Nanobody designs against Entamoeba invadens amoebiasin-1

The target is putative amoebiasin-1 from Entamoeba invadens, possibly a single domain of it: MSLTEKNNGQTIQMTFGQKQKITLNGNPTTGYSWMVIESTGVTADIDYVQDPCEPGMCGVPGTYTITLTATQRGEGQIVLAYKRAWETKAPASKFSLKLSIL

The starting nanobody, numbered sequentially along the chain, is: QVQLQESGGGLVQAGGSLRLSCAASGSISHIDYRGWYRQAPGKQRELVAVIGRYGTFYADSVKGRFTISRDNAKNTVYLQMDSLRPEDTAVYYCNALSPRYIYKEYWGQGTQVTVSS

A model of the two together, with the target as the first chain:
Amino acid sequence: MSLTEKNNGQTIQMTFGQKQKITLNGNPTTGYSWMVIESTGVTADIDYVQDPCEPGMCGVPGTYTITLTATQRGEGQIVLAYKRAWETKAPASKFSLKLSIL
Amino acid sequence: QVQLQESGGGLVQAGGSLRLSCAASGSISHIDYRGWYRQAPGKQRELVAVIGRYGTFYADSVKGRFTISRDNAKNTVYLQMDSLRPEDTAVYYCNALSPRYIYKEYWGQGTQVTVSS
Repeated sequence: MSLTEKNNGQTIQMTFGQKQKITLNGNPTTGYSWMVIESTGVTADIDYVQDPCEPGMCGVPGTYTITLTATQRGEGQIVLAYKRAWETKAPASKFSLKLSIL
Repeated sequence: QVQLQESGGGLVQAGGSLRLSCAASGSISHIDYRGWYRQAPGKQRELVAVIGRYGTFYADSVKGRFTISRDNAKNTVYLQMDSLRPEDTAVYYCNALSPRYIYKEYWGQGTQVTVSS
């Protein structure tokens, strides 16, 4: 089951070695992307799939899938930011989870 | 690790053109963005251009005159600089950003561009 923006800030249970998907919207043609700014007890793999579009109309929003893998038992954390990676200003959005890894 | 090497800098007359190259080597599969920055004497380093998978982005001061491009087979990013002005004089640095895992930045050593009037 994939988590979404609705789960922002929640505490989630995982078991060691479990994978957990997070689905967030974004549009990388604007230069913005979801990126990891903190991870503890998990690793993250970020992938982007553009929504189906007409040829020549592929500047539309799409879906980021972040796959967490629990690598350390105990308390963990993931913090994601939606920003342009080359800018230093505050991100447009954040998404975070607290993790309890058994 | 990622190593970046700039080349193509030099002296050019105003109105002229120059092409910079930035070759990347090492563990580059995690690099999402490549870019060019410049630093003139006594000034802060400023963004010139960035290229990512889904687009390119330019500083206002260079739009229409500079073009960033890449050749993935050579792991090389280019900055084509046309209609050069004396105020474009600076050390040009290429960089590479890996934001997805643990955020990392990689920088080249810089190449001097001097535009004479």

All structures and binding effects described here are computed, and none has been measured.

Round 1. Between the parent sequence and a variant carrying V50L and P99W, the predicted better binder is the parent. There, V50 in CDR2 rests against the target's W86, and P99 in CDR3 against target M35 and A85. Both replacements add bulk, so crowding is plausible, but the variant has no reliable pose to confirm it.

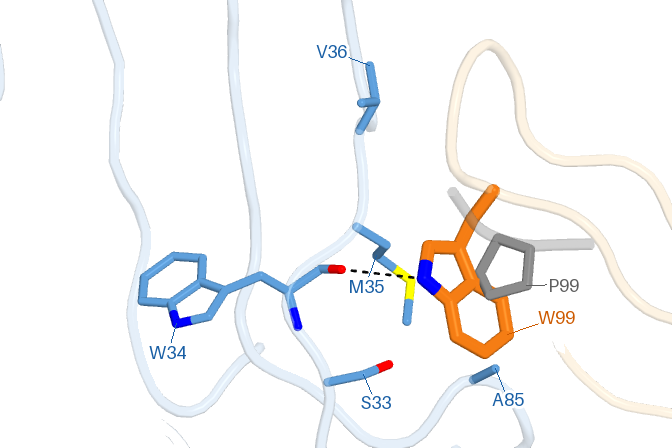
P99W near target S33, W34, M35, V36 and A85, with the old side chain gray, the new one orange and the target's residues blue. Throughout, dashed lines are the polar contacts of just the one model drawn; the discussion ignores those that don't recur across predictions.

Round 2. For V50L with Y54L, the prediction is a setback. In the parent sequence, the CDR2 residue Y54 lies against target P28, T29 and Y48, and leucine would offer them no aromatic face. The variant's position is uncertain, however, and V50L could equally be responsible.

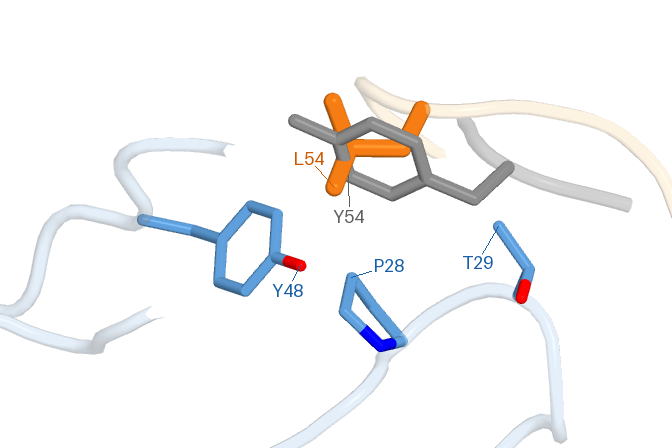
Y54L near target P28, T29 and Y48.

Round 3. Carrying R100K alone, the binder is predicted to roughly match the parent sequence. R100, in CDR3, hydrogen bonds to the backbone of target I46. Lysine is also long and positively charged and might serve similarly, though its contacts cannot be assigned with confidence. R100 stays.

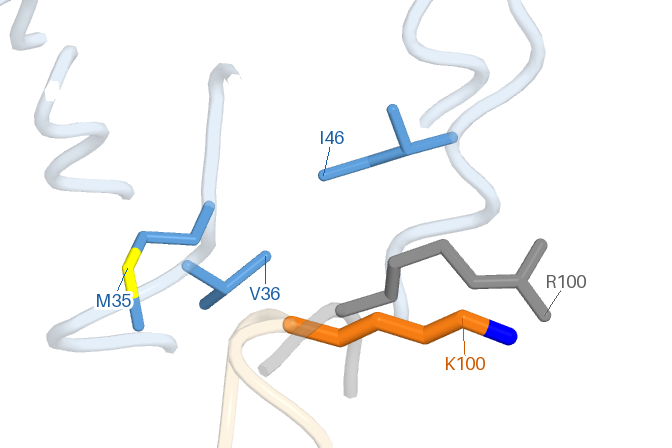
R100K near target M35, V36 and I46, with the variant laid onto the earlier design's pose.

Round 4. With the parent sequence as baseline, F57M and L97A together lower predicted affinity. F57 in CDR2 covers target T29, T30, G31 and W86, while L97 in CDR3 meets target A85 and W86. Losing a ring and shortening the leucine could thin the packing around W86, but no dependable pose emerges.

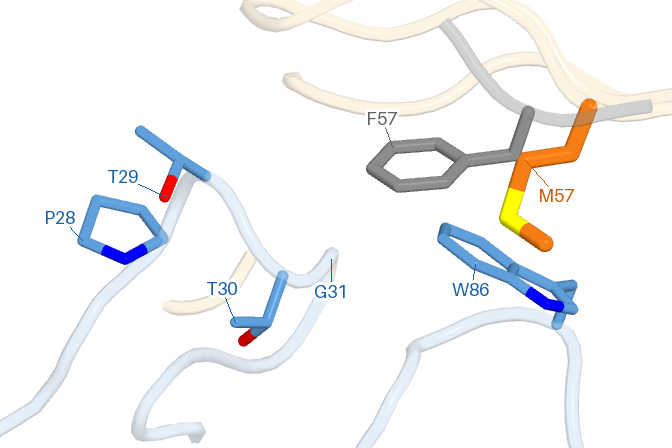
F57M near target P28, T29, T30, G31 and W86.

Round 5. With Y101F, predicted engagement of the target remains about steady. Y101, in CDR3, only grazes target V36 and A44, whereas phenylalanine settles against target D45. The hydroxyl appears to contribute little, and the replacement is not carried forward.

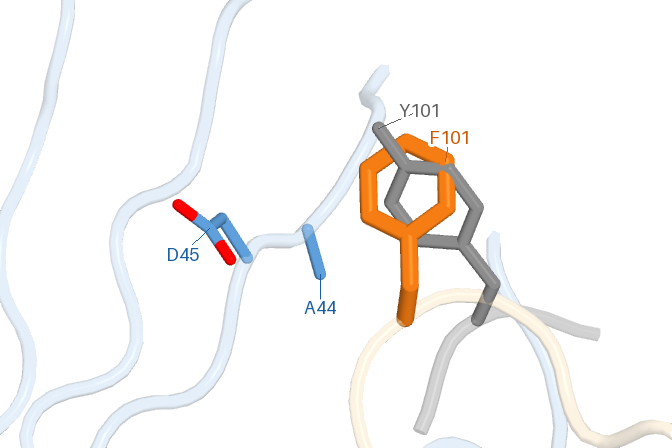
Y101F near target A44 and D45.

Round 6. Of the Y33F, L97D variant and the parent sequence, the parent is expected to bind better. Y33, in CDR1, hydrogen bonds to the target's S33 and leans on target A85 and W86. Phenylalanine cannot make that bond, and aspartate puts a charge where L97 meets the same nonpolar pair. Either could be costly, and the variant's pose is unresolved.

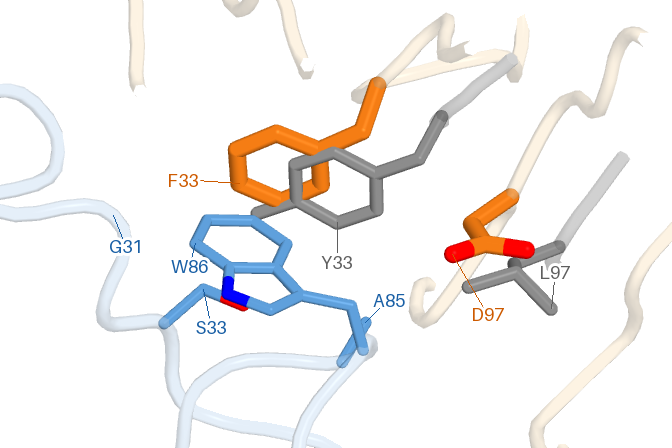
Y33F and L97D near target G31, S33, A85 and W86.

Round 7. V50L with Y54F comes out as a predicted setback. Phenylalanine preserves the ring that faces target P28, T29 and Y48, yet the variant cannot be placed reliably. V50L is shared with rounds 1 and 2, which suggests little spare room beside target W86, although it is never tested alone.

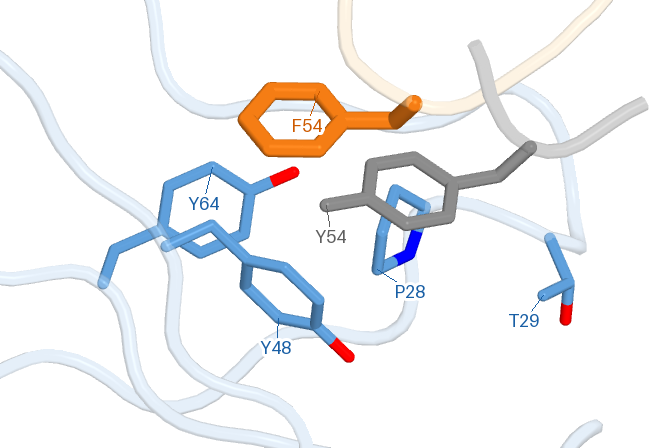
Y54F near target P28, T29, Y48 and Y64.

Round 8. A binder carrying F57W, Y101F and Y103T performs about as well as the parent sequence in prediction. W57 keeps the phenylalanine's contacts with target T29, T30, G31 and W86, and F101 again meets target D45. In CDR3, Y103 lies on target M35 and hydrogen bonds to the backbone of target A85, while T103 merely brushes target M35 and V36. That loss is either cheap or offset by the other replacements, and none is kept.

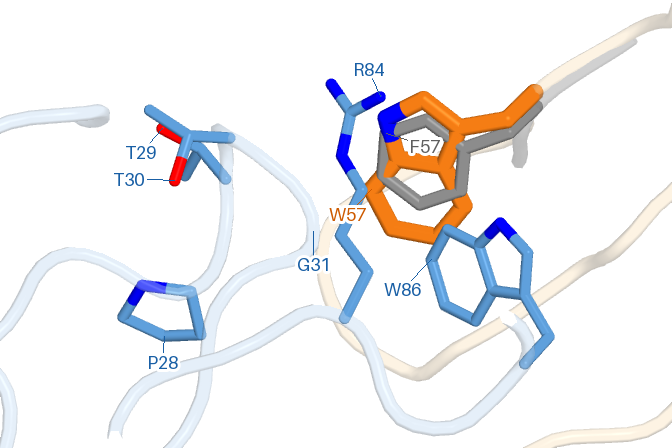
F57W near target P28, T29, T30, G31, R84 and W86.

Round 9. Relative to the parent sequence, G55V with L97I raises predicted affinity. G55, in CDR2, has no stable contact, whereas valine reaches target G31, whose lack of a side chain allows close approach. I97 retains the leucine's contacts with target A85 and W86. Elsewhere, binder Y103 gains a main-chain hydrogen bond with target V36, and binder P99 leaves target A85. Either replacement may drive the gain, and both enter the parent sequence.

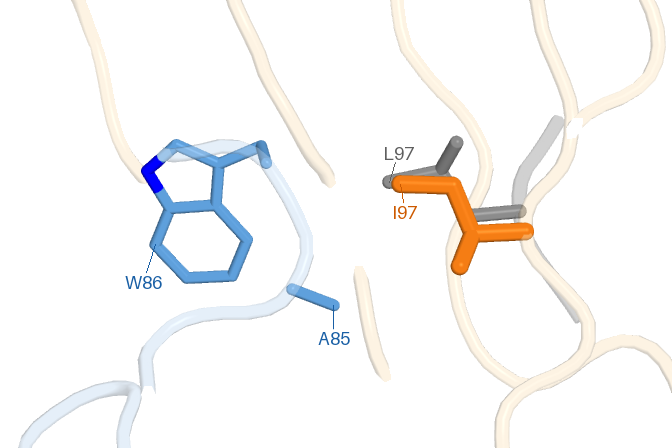
L97I near target A85 and W86.

Round 10. With Y33R and V55F, predicted engagement fades sharply. Arginine substitutes a flexible, charged chain for the ring beside target A85 and W86, and phenylalanine may be too large for the valine's place at target G31. No trustworthy pose is available to distinguish these explanations.

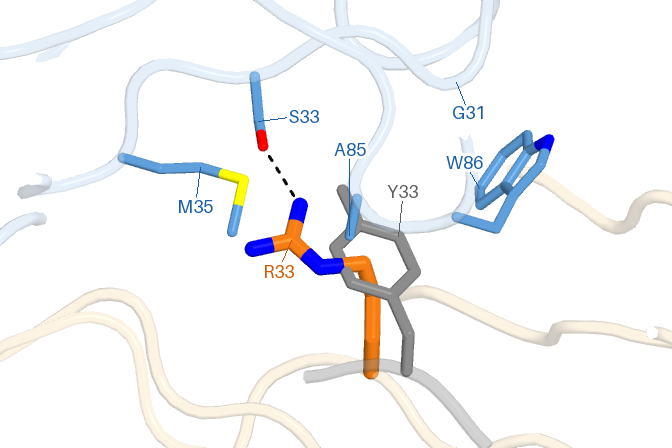
Y33R near target G31, S33, M35, A85 and W86.

Round 11. Between the parent sequence and a variant with Y33R, V55G and I97V, the parent is the better predicted binder by a wide margin. The variant's placement is uncertain, but glycine removes the side chain that meets target G31, and valine shortens the one at target A85 and W86. Y33R is common to this large drop and the previous one, making it a suspect without isolating it.

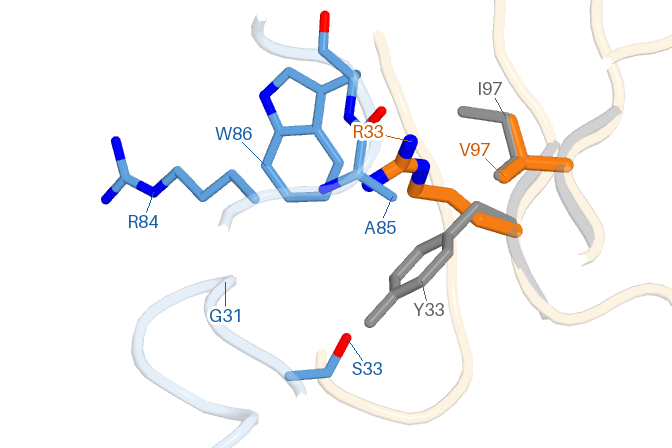
Y33R and I97V near target G31, S33, R84, A85 and W86, with the variant laid onto the earlier design's pose.

Round 12. The computed verdict on I97V with I102N is a setback. V97 loses target W86 and hardly reaches A85. In CDR3, I102 skims the target from V36 to S39, while asparagine skims only S39. The main-chain hydrogen bonds from binder P99 and Y103 to target V36 disappear, as does the Y103 bond to the target's A85 backbone. These nonpolar side chains may help hold CDR3 against the target strand.

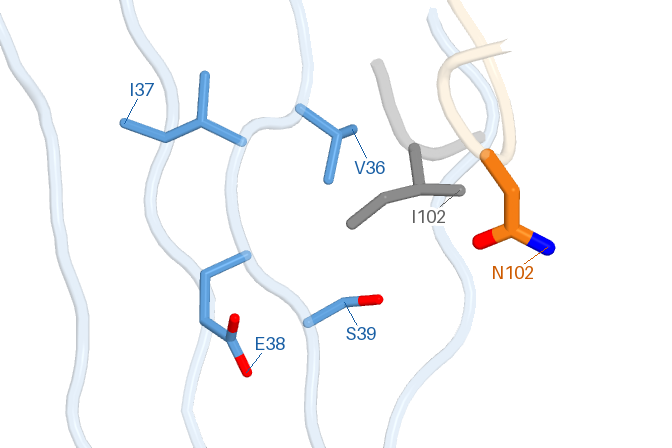
I102N near target V36, I37, E38 and S39.

Round 13. With P99V alone, the binder is predicted to outperform the parent sequence. Valine keeps the contact with target M35, though not the proline's main-chain hydrogen bond to target V36. Binder R100 meanwhile trades packing against target I46 for a main-chain hydrogen bond with it. Removing the proline ring plausibly lets CDR3 align better with that strand. V99 is carried forward.

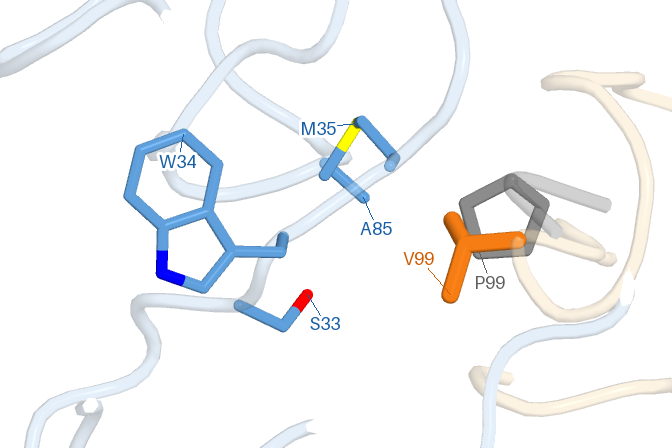
P99V near target S33, W34, M35 and A85.

Round 14. Against the updated parent sequence, F57L with R100T lowers predicted affinity. Leucine, like F57, touches target W86. Threonine preserves the main-chain bond to target I46 but forfeits the salt bridge that R100 now makes with target D45. Binder I102 and Y103 also lose their packing and main-chain bond, respectively, with target V36. The missing charge is a plausible cause, though F57L may contribute.

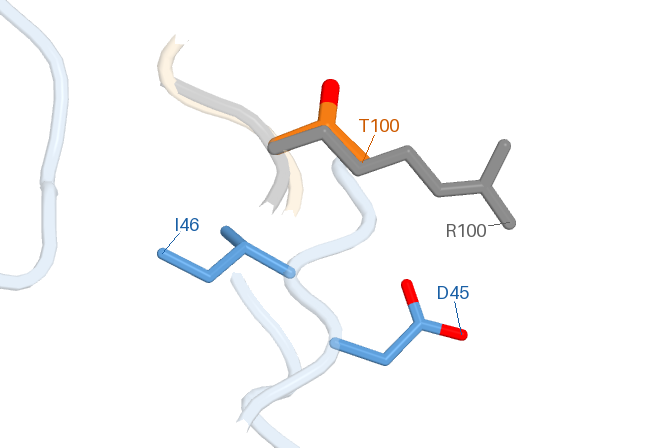
R100T near target D45 and I46.

Round 15. Under Y33V and Y103S, modelled engagement fades. V33 still meets target W86 but loses target A85 and the hydrogen bond to target S33. S103 retains target M35 and bonds to the target's V36 backbone, but gives up both packing and hydrogen bonding with A85. The binder's framework residue L47 also leaves W86. The smaller side chains seem to leave this target loop poorly covered.

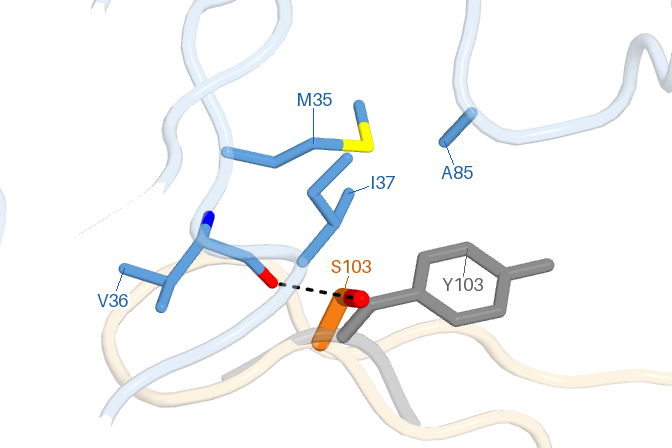
Y103S near target M35, V36, I37 and A85.

Round 16. Of the parent sequence and the F57H, R100K variant, the predicted better binder is the variant. Histidine keeps a ring against target W86. Where arginine pairs with target D45, lysine forms salt bridges with both D45 and D47, and it adds to the existing hydrogen bonding with the target's I46 backbone. This fit to the acidic strand could explain the gain, but R100K alone is neutral in round 3, so F57H or the intervening replacements may matter. Both join the parent sequence.

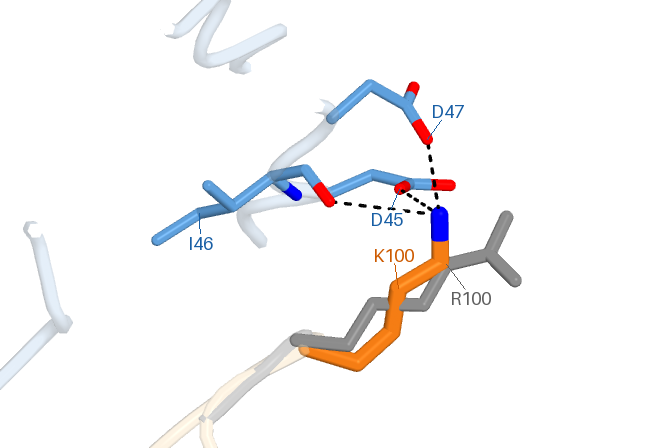
R100K near target D45, I46 and D47.

Round 17. Y33H with Y103S amounts to a predicted setback. H33 holds target W86 but loses target S33 and A85. S103 keeps only the main-chain bond to target V36, giving up the tyrosine's contacts with target M35 and A85. As in round 15, both positions withdraw from A85, which may account for the decline.

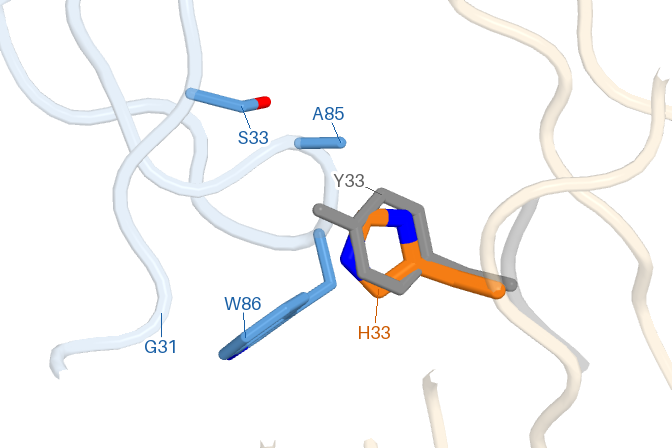
Y33H near target G31, S33, A85 and W86.

Round 18. Carrying Y33F, V99I and K104T, the binder surpasses the parent sequence in predicted binding. F33 stays against target A85 and W86 without the hydrogen bond to target S33, so that bond appears dispensable here, and L97D becomes the likelier problem in round 6. I99 offers target M35 a larger nonpolar group than valine does. Neither lysine nor threonine at CDR3 position 104 makes a lasting contact. The contacts do not single out a cause, and all three replacements are kept.

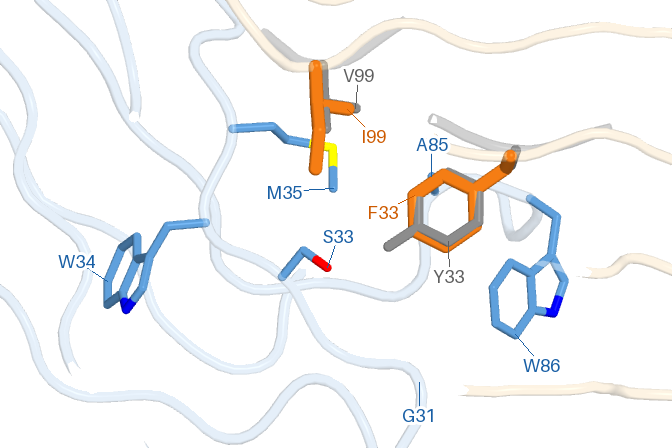
Y33F and V99I near target G31, S33, W34, M35, A85 and W86.

Round 19. Taking the parent sequence as baseline, Y54D, I97V and K100N together lower predicted affinity greatly. D54 retains target P28 and T29 but loses Y48, and V97 no longer reaches target A85. N100 hydrogen bonds to target D45 and the I46 backbone, but cannot reproduce the salt bridges to D45 and D47. Binder Y103 also detaches from A85. The drop may reflect these losses combined.

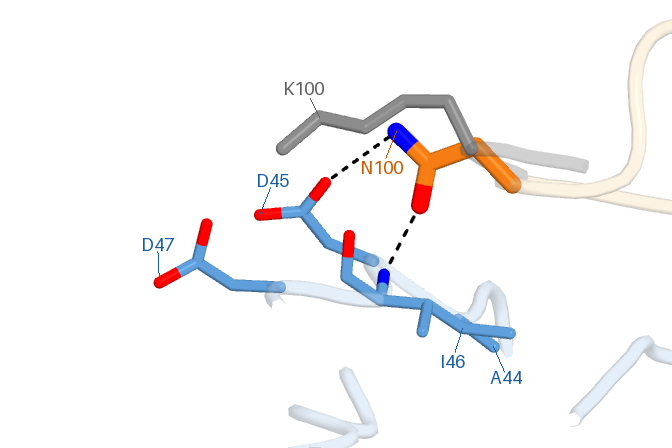
K100N near target A44, D45, I46 and D47.

The best design overall comes from round 18 and differs from the start by Y33F, G55V, F57H, L97I, P99I, R100K and K104T. It has a confidently modelled interface and is predicted to bind far better than the starting nanobody: QVQLQESGGGLVQAGGSLRLSCAASGSISHIDFRGWYRQAPGKQRELVAVIGRYVTHYADSVKGRFTISRDNAKNTVYLQMDSLRPEDTAVYYCNAISIKYIYTEYWGQGTQVTVSS

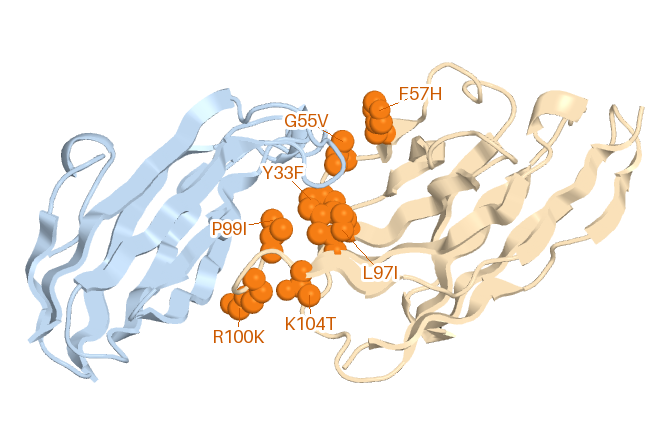
The whole final complex, with the target pale blue, the binder pale orange and the side chains that differ from the start as orange spheres.

The predictions favor close, mostly nonpolar cover for the target's A85 and W86 loop. Binder F33, L47, V50, V55 and H57 surround W86, while F33, I97 and Y103 meet A85. Phenylalanine or tyrosine suits binder position 33, a ring suits 57, and isoleucine suits 97. Valine at 55 also reaches target G31, and tyrosine at 54 spans target P28, T29 and Y48.

Along the target's strands, the predictions favor valine or isoleucine over proline at binder position 99, facing target M35. They also favor a positive side chain at 100, with lysine reaching target D45 and D47 in the best design. Main-chain hydrogen bonds join binder K100 to target I46 and binder Y103 to target V36, with binder I102 also resting on V36.

The replacements to avoid, on these predictions, are leucine at binder position 50, arginine or smaller side chains at 33, shorter or charged residues at 97, neutral residues at 100 and serine at 103. Each appears only in combination with other replacements, so these warnings are inferences, whereas P99V is a predicted gain on its own.